Editing a nanobody against an ASCH domain-containing protein

The target is an ASCH domain-containing protein from Planctomycetia, possibly a single domain of it.

Target sequence: MKALSIRQPWAELILLGHKTIEVRSKRTHLRERVFIYAGLNRIEPAEEARIAQEYGIDVNGLPRGVLVGTVKIEGCLPLKEDDSQAACFKITETHGFYAWLLARPERAENLLKPKNQPQPMFFNPF

Starting nanobody (VHH): QVQLVESGGGLVQTGGSLRLSCAASGRTSSIYAMGWFRQAPGKEREFVSSIKLRDGSTFYANSVKGRFTISRDNAKNTVYLQMNSLKAEDTAVYYCAALEDPSLPVFYLQFYDYWGQGTQVTVSS

Predicted structure:
């Protein structure tokens, strides 16, 4: 099973079922379940604070550098402005961008570190 | 890790020009794009401009198109923002940012991995 690298708190929003699309500048043809790898890097602090407040999340307590769960990639569509709720952020630019459709998130019972070096997008964790 | 250091901010009159610089150090080969964001008092941080380091593709917010020019010097791991025809609404702290993942859109601050400390730009009448 491949892993998809996603920074917190976006990874937590997927696991909670709030974030049902992943916004990317590339198409994907994958239609399979993937691990969610929560990256080590923090996002911009004001955006982190917005998410913490809007969704009631303790962003400082979120796991990082580990496989936090799994999700099914079910599709890939051109990004639209009305995808903002599913993406959990305001979308203003859509040209050349894609919504990767996410379904059936499953939280990990045990937080595992990948054996292989994480990559920015997809990688094989074991 | 990547460190970003901005310079070139200051006080300028309306209609004037400034040139911002952002020097990257550390694991700079991992950087896909570099960009500029700004934050005015009481406002959210917003996209200004970015450049993809490999092909030189440039991107601009509508509010700065035609007035600002982003450029790169890959040999120095540095990007520049030339700001011309400055207006009072351009007053903000300007932050340099770097994006590693080539699959992420360059317009959105939440995708940038590294941030500078910011440099103040003040446009007075």
């Amino acid at each position: 099973m491949k892993a998809l690298s996603i920074r917190q708190p976006w990874a937590e929003l997927i696991l909670l079922g709030h974030k049902t699309i992943e916004v990317r500048s590339k198409r994907t043809h994958l239609r399979e379940r993937v691990f969610i790898y929560a990256g080590l890097n923090r996002i911009e602090p004001a955006e982190e604070a917005r998410i913490a407040q809007e969704y009631g999340i303790d962003v400082n307590g979120l796991p990082r550098g580990v496989l936090v769960g799994t999700v099914k990639i079910e599709g890939c569509l051109p990004l639209k402005e009305d995808d903002s709720q599913a993406a959990c952020f305001k979308i203003t630019e859509t040209h050349g961008f894609y919504a990767w459709l996410l379904a059936r998130p499953e939280r990990a019972e045990n937080l595992l570190k990948p054996k292989n070096q994480p990559q920015p997008m997809f990688f094989n964790p074991f | 890790q990547v460190q970003l250091v901005e310079s070139g901010g200051g006080l300028v009159q309306t209609g004037g020009s400034l040139r911002l610089s952002c020097a990257a150090s550390g694991r700079t080969s991992s950087i896909y794009a570099m960009g500029w964001f700004r934050q005015a008092p009481g406002k959210e941080r917003e996209f200004v401009s970015s450049i993809k380091l490999r092909d030189g593709s440039t991107f601009y917010a509508n509010s700065v198109k035609g007035r600002f020019t982003i450029s790169r010097d890959n040999a120095k791991n540095t990007v520049y923002l030339q700001m011309n025809s400055l207006k009072a609404e351009d007053t903000a702290v300007y932050y340099c940012a770097a994006l590693e993942d080539p699959s992420l859109p360059v317009f959105y601050l939440q995708f940038y991995d590294y941030w500078g400390q910011g440099t103040q730009v003040t446009v007075s009448s």

The site is mostly loops, with some strand and helix. Here the target offers basic R7, R24 and K26, acidic E44, E47 and E93, and aromatic W10, F89 and F97. Numbering runs sequentially along each chain, not by an antibody scheme.

All structures and binding outcomes here are computed, not measured. Each mutant is made from, and compared with, the best nanobody so far, called the incumbent.

1. Problem: Should the mutant with P105->V, Y112->L and D113->V, all in the binder's CDR3 loop, be considered a downgrade from the starting design? Solution: Yes, a predicted downgrade. In the incumbent, P105 rests against target V23, R24 and F97, while target R7 makes a hydrogen bond with binder Y112's backbone and a salt bridge with binder D113. Valine cannot replace that charge, and removing proline may loosen the loop. The mutant has no reliable placement, so these remain inferences.

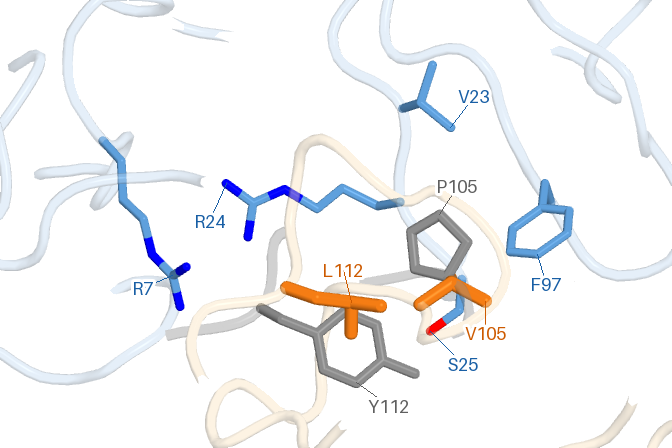
P105->V and Y112->L near target R7, V23, R24 and F97, with old side chains gray, new ones orange and target residues blue. Throughout, dashed lines are the polar contacts of just the one model drawn; a bond that most other predictions lack is treated as absent in the text.

2. Problem: Before we order Y108->G, D113->Y and Y114->L in CDR3, do they hurt binding? Solution: Yes, predicted binding suffers. Binder Y108 lies against target F89, E93 and F97 and hydrogen-bonds to the backbone of target T92 and E93, whereas binder Y114 only grazes target N41. The new contacts are uncertain, but glycine removes the ring at 108 and tyrosine the charge at 113. Either could be costly.

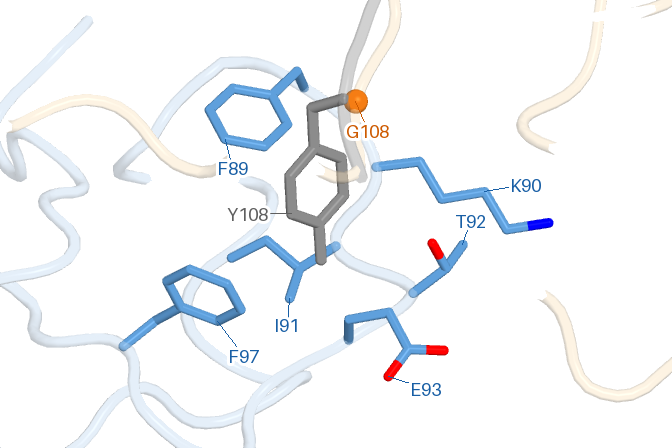
Y108->G beside target F89, T92, E93 and F97.

3. Problem: Does the CDR3 mutant with F111->Y, Y112->F and Y114->D lose affinity? Solution: Yes, it is predicted to. Binder F111 touches target F89, and both F111 and Y112 hydrogen-bond to target R7 through their backbones. The new residues could in principle keep those bonds, and no trustworthy complex emerges, so the contacts leave this loss unexplained.

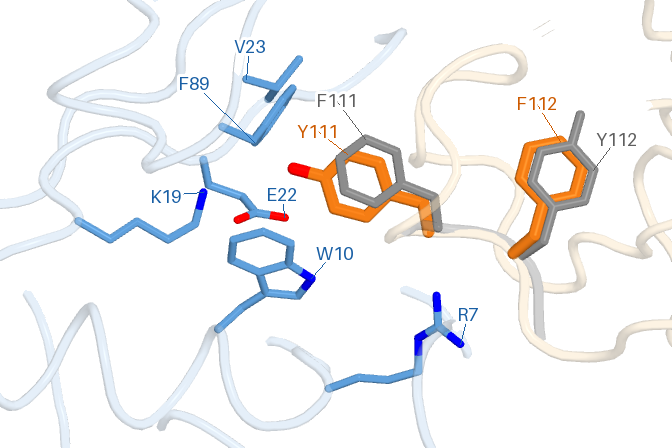
F111->Y and Y112->F near target R7, W10 and F89.

4. Problem: Do P102->D, Y108->F and F111->L in CDR3 make the association less stable? Solution: No, the modelled association becomes far more stable, and this mutant becomes the incumbent. Binder position 102 trades a backbone hydrogen bond to target S25 for a salt bridge with target K26. F108 loses the hydroxyl's hydrogen bonds but keeps its packing and adds target I91. L111 preserves the contacts with target R7 and F89, while binder Q110's backbone bond shifts from target R7 to W10. Pairing an acid with lysine plausibly helps, though no edit is isolated.

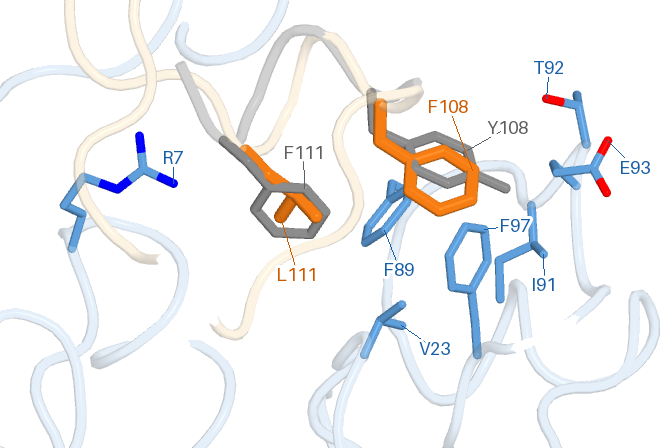
Y108->F and F111->L among target R7, F89, I91, E93 and F97.

5. Problem: Is the CDR3 mutant with D101->Y, L111->I and Y112->F a downgrade from this incumbent? Solution: Yes, a large predicted downgrade. Binder D101 forms a salt bridge with target R24 and sits against target P120 and M121. Tyrosine is neutral and bulkier, so it may both break the pairing and crowd the spot. Without a dependable structure, effects of the edits beside target R7 remain possible too.

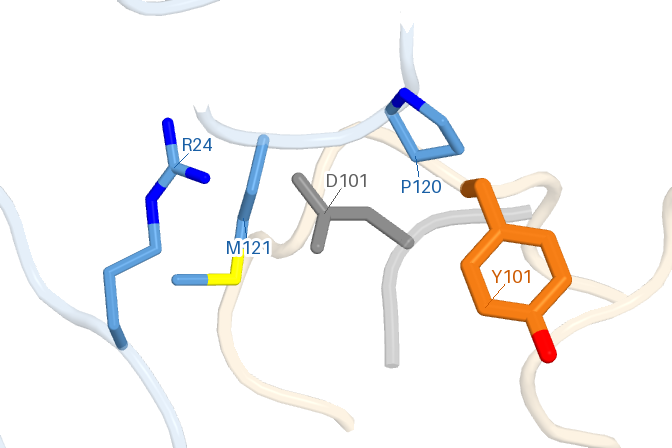
D101->Y beside target R24, P120 and M121.

6. Problem: Before L104->S, F108->D and L111->V go on the order sheet, do these CDR3 edits hurt binding? Solution: Yes, computed binding suffers badly. Binder L104 leans on target R24, binder F108 on target F89, I91, E93 and F97, and binder L111 on target F89. Every edit removes nonpolar surface, and aspartate would bring a negative charge near target E93. That is a plausible explanation, although the model cannot place this mutant with confidence.

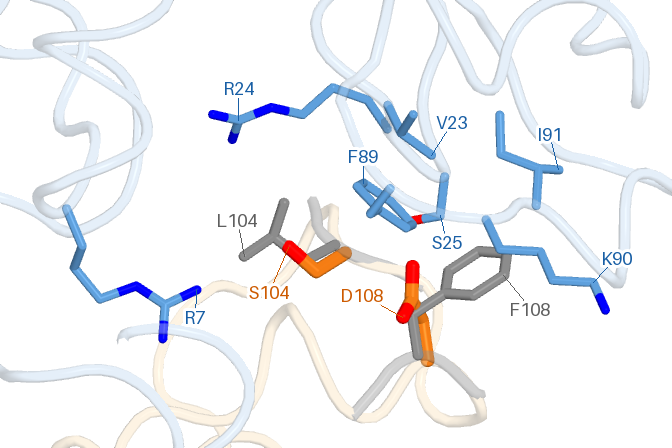
F108->D and L104->S, laid onto the earlier design's pose, near target R24, F89 and I91.

7. Problem: Does the mutant with S103->L, L104->K and F107->W in CDR3 lose affinity? Solution: Yes, predicted affinity falls sharply. Binder S103 hydrogen-bonds to target R24 and S25, including a backbone-to-backbone bond with S25, and nestles against target K26 and M121. Leucine may not fit there, lysine at 104 may repel target R24, and tryptophan at 107 may crowd target E93 and F97. No convincing arrangement is available to distinguish these possibilities.

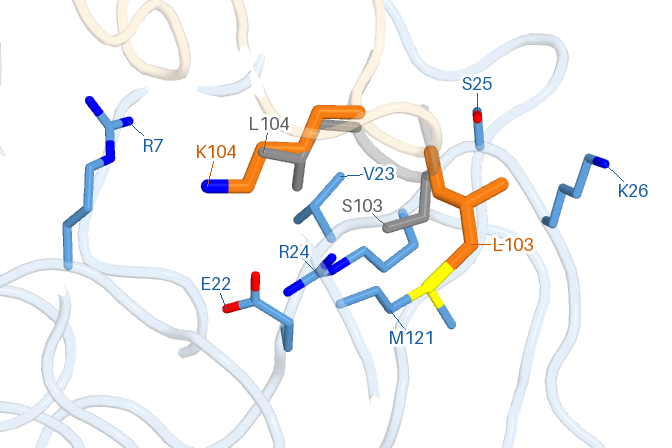
S103->L and L104->K near target R24, S25, K26 and M121.

8. Problem: Do F107->L and Q110->H in CDR3 destabilize the association? Solution: Yes, it is predicted to be less stable. Binder L107 still meets target E93 and F97, and binder H110 keeps glutamine's contacts with target W10, E47 and F89. Nearby, binder L109 leaves target E44, while binder F108 gains target V23 and L79. These contacts do not clearly explain the loss.

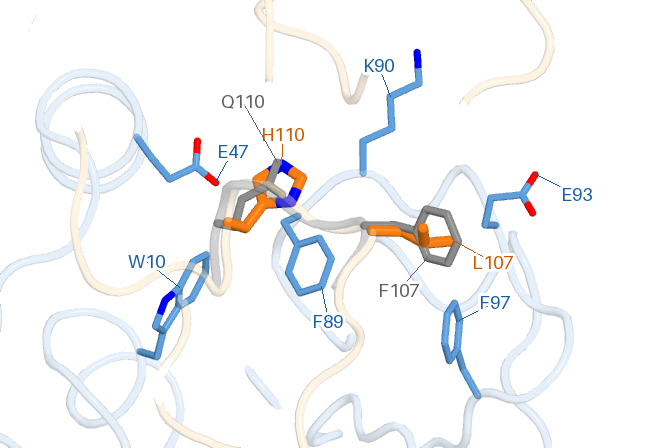
Q110->H and F107->L among target W10, E47, F89, E93 and F97.

9. Problem: Should we count F107->V with L111->T, both in CDR3, as a downgrade? Solution: No, a predicted upgrade, and the new incumbent. The smaller V107 still reaches target E93 and F97. T111 gives up packing against target F89 but keeps its backbone bond to target R7. Binder Q110 regains its backbone bond to target R7 and adds a hydrogen bond to target E47, while some packing at binder 101, 105 and 109 disappears. The polar gains may compensate, but neither edit can claim the credit alone.

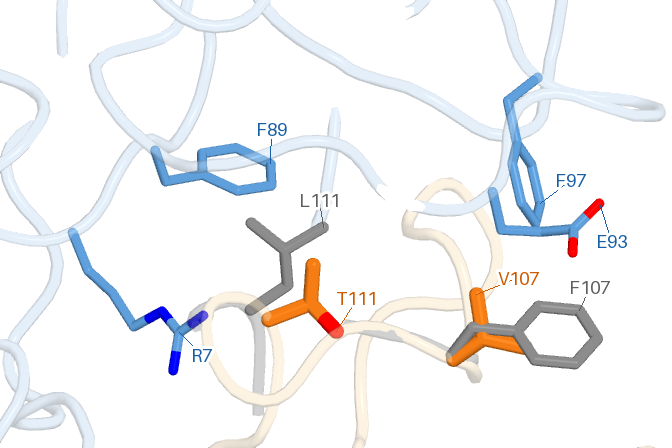
F107->V and L111->T beside target R7, F89, E93 and F97.

10. Problem: Before ordering S103->T, Y112->D and D113->V in CDR3, should we expect them to hurt binding? Solution: Yes, predicted binding suffers greatly. In the incumbent, D113 pairs with target R7 and hydrogen-bonds to target N41, which valine's side chain cannot do. An acid at neighbouring binder position 112 does not rescue this combination, and threonine's extra methyl may disturb the bonds to target R24 and S25. The mutant's own contacts remain unresolved.

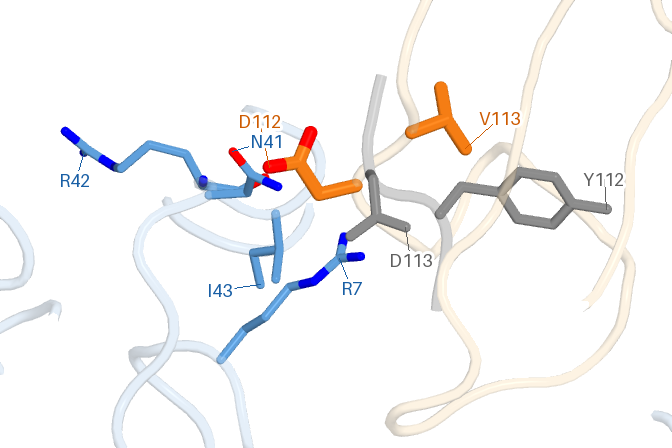
Y112->D and D113->V near target R7, N41 and R42.

11. Problem: Does the mutant with S57->G in CDR2 and T111->L in CDR3 lose affinity? Solution: No, predicted affinity is about preserved, and the incumbent stays. Binder position 57 makes no lasting target contact either way. L111 recovers packing against target F89, but binder Q110 loses its hydrogen bonds to target R7 and E47. Amid other packing shifts, this looks like a roughly even exchange of polar for nonpolar contact.

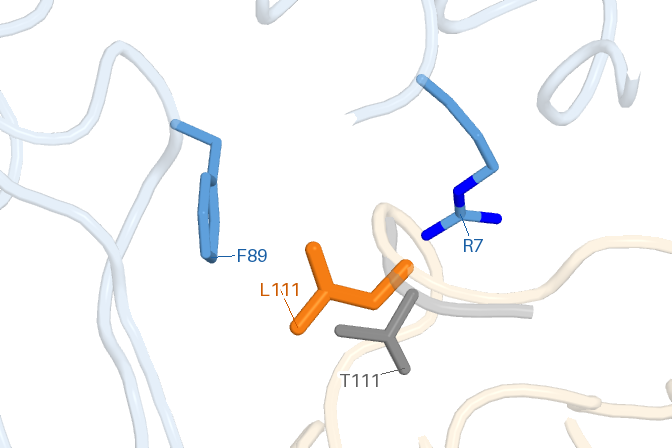
T111->L beside target R7 and F89.

12. Problem: Do L53->I and R54->G in CDR2, together with T111->L, make the association less stable? Solution: No, computed stability is about the same, and these edits are not kept. Neither CDR2 position engages the target steadily, before or after. Again L111 gains target F89 as binder Q110 loses its bonds to target R7 and E47, suggesting that leucine and threonine serve about equally well here.

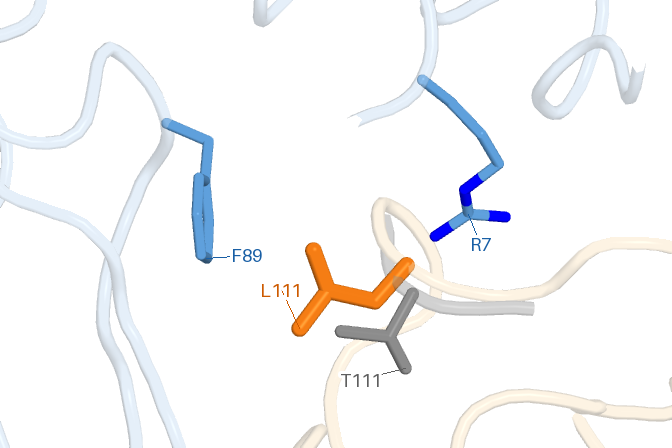
T111->L with target R7 and F89.

13. Problem: Is the CDR3 mutant with F108->Y, L109->W and T111->L a downgrade? Solution: No, it is a predicted upgrade and becomes the incumbent. Y108 loses touch with target L79 but restores hydrogen bonding to the backbone of target T92 and E93. Where binder L109 touches target E47, the broader W109 spans target E44 and E47. L111 repeats its familiar exchange. Because that appears neutral in mutants 11 and 12, the gain probably comes from position 108, 109 or both.

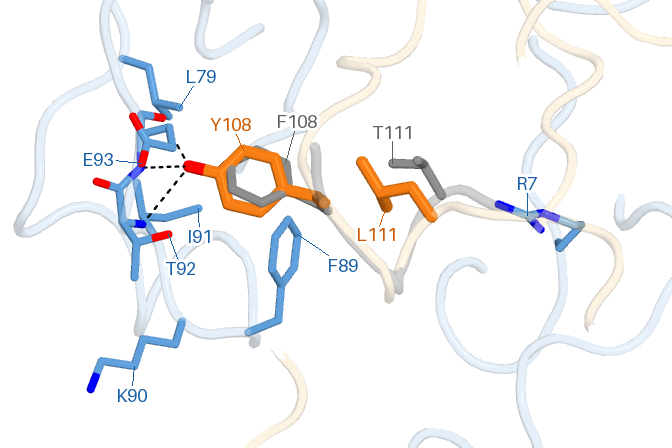
F108->Y and T111->L among target R7, L79, F89, T92 and E93.

14. Problem: Before we order D102->S, V107->I and Y108->G in CDR3, do they hurt binding? Solution: Yes, modelled binding suffers severely. Binder S102 replaces the salt bridge to target K26 with a backbone bond to target S25. I107 retains target E93 and F97, but G108 makes no sustained contact, and packing also thins at binder 45, 103 and 105. The missing ring and charge are the likely causes, in unknown proportions.

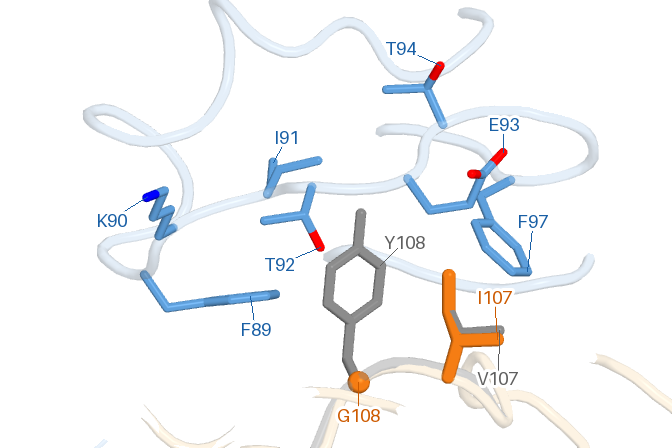
Y108->G and V107->I near target F89, I91, E93 and F97.

15. Problem: Does the CDR3 mutant with D101->L, P105->T and V107->H lose affinity? Solution: Yes, a large loss is predicted. Leucine at 101 cannot form the salt bridge with target R24. Threonine replaces a rigid ring lying against target V23, R24, S25 and F97, and histidine brings a larger, polar group toward target E93 and F97. Any could contribute, as the model settles on no credible complex.

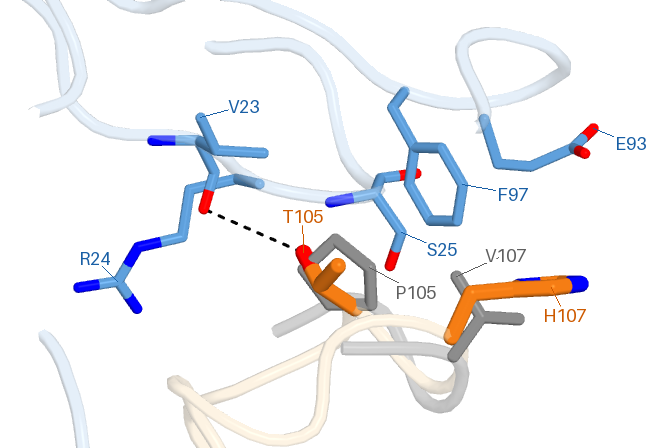
P105->T and V107->H beside target V23, R24, S25, E93 and F97.

The best design is mutant 13, predicted to bind far better than the start. Its net edits are P102->D, F107->V, L109->W and F111->L.

Final sequence: QVQLVESGGGLVQTGGSLRLSCAASGRTSSIYAMGWFRQAPGKEREFVSSIKLRDGSTFYANSVKGRFTISRDNAKNTVYLQMNSLKAEDTAVYYCAALEDDSLPVVYWQLYDYWGQGTQVTVSS

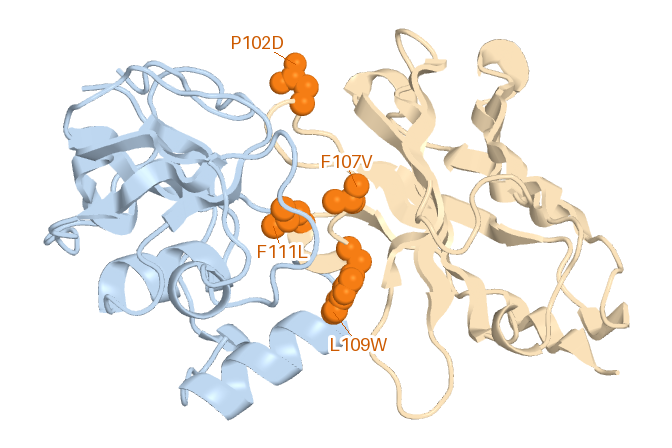
The whole final complex, with the target pale blue, the binder pale orange and side chains that differ from the start as orange spheres.

What does this target want? The predictions favor an interface carried by CDR3, supported by framework R45 and W115 against target E44. They favor acids at binder 101, 102 and 113, facing target R24, K26 and R7 respectively, and retaining binder S103, L104 and P105 along target V23 to K26. Binder 108 suits an aromatic ring against target F89, I91 and F97, with tyrosine adding hydrogen bonds. The favored combination also has compact valine at 107, broad tryptophan at 109, glutamine at 110 and tyrosine at 112, while 111 accepts leucine or threonine.

The predictions argue against removing those acids, putting glycine or aspartate at 108, enlarging S103, or replacing P105 or Y112. Since the edits come in groups, each single-position preference remains an inference.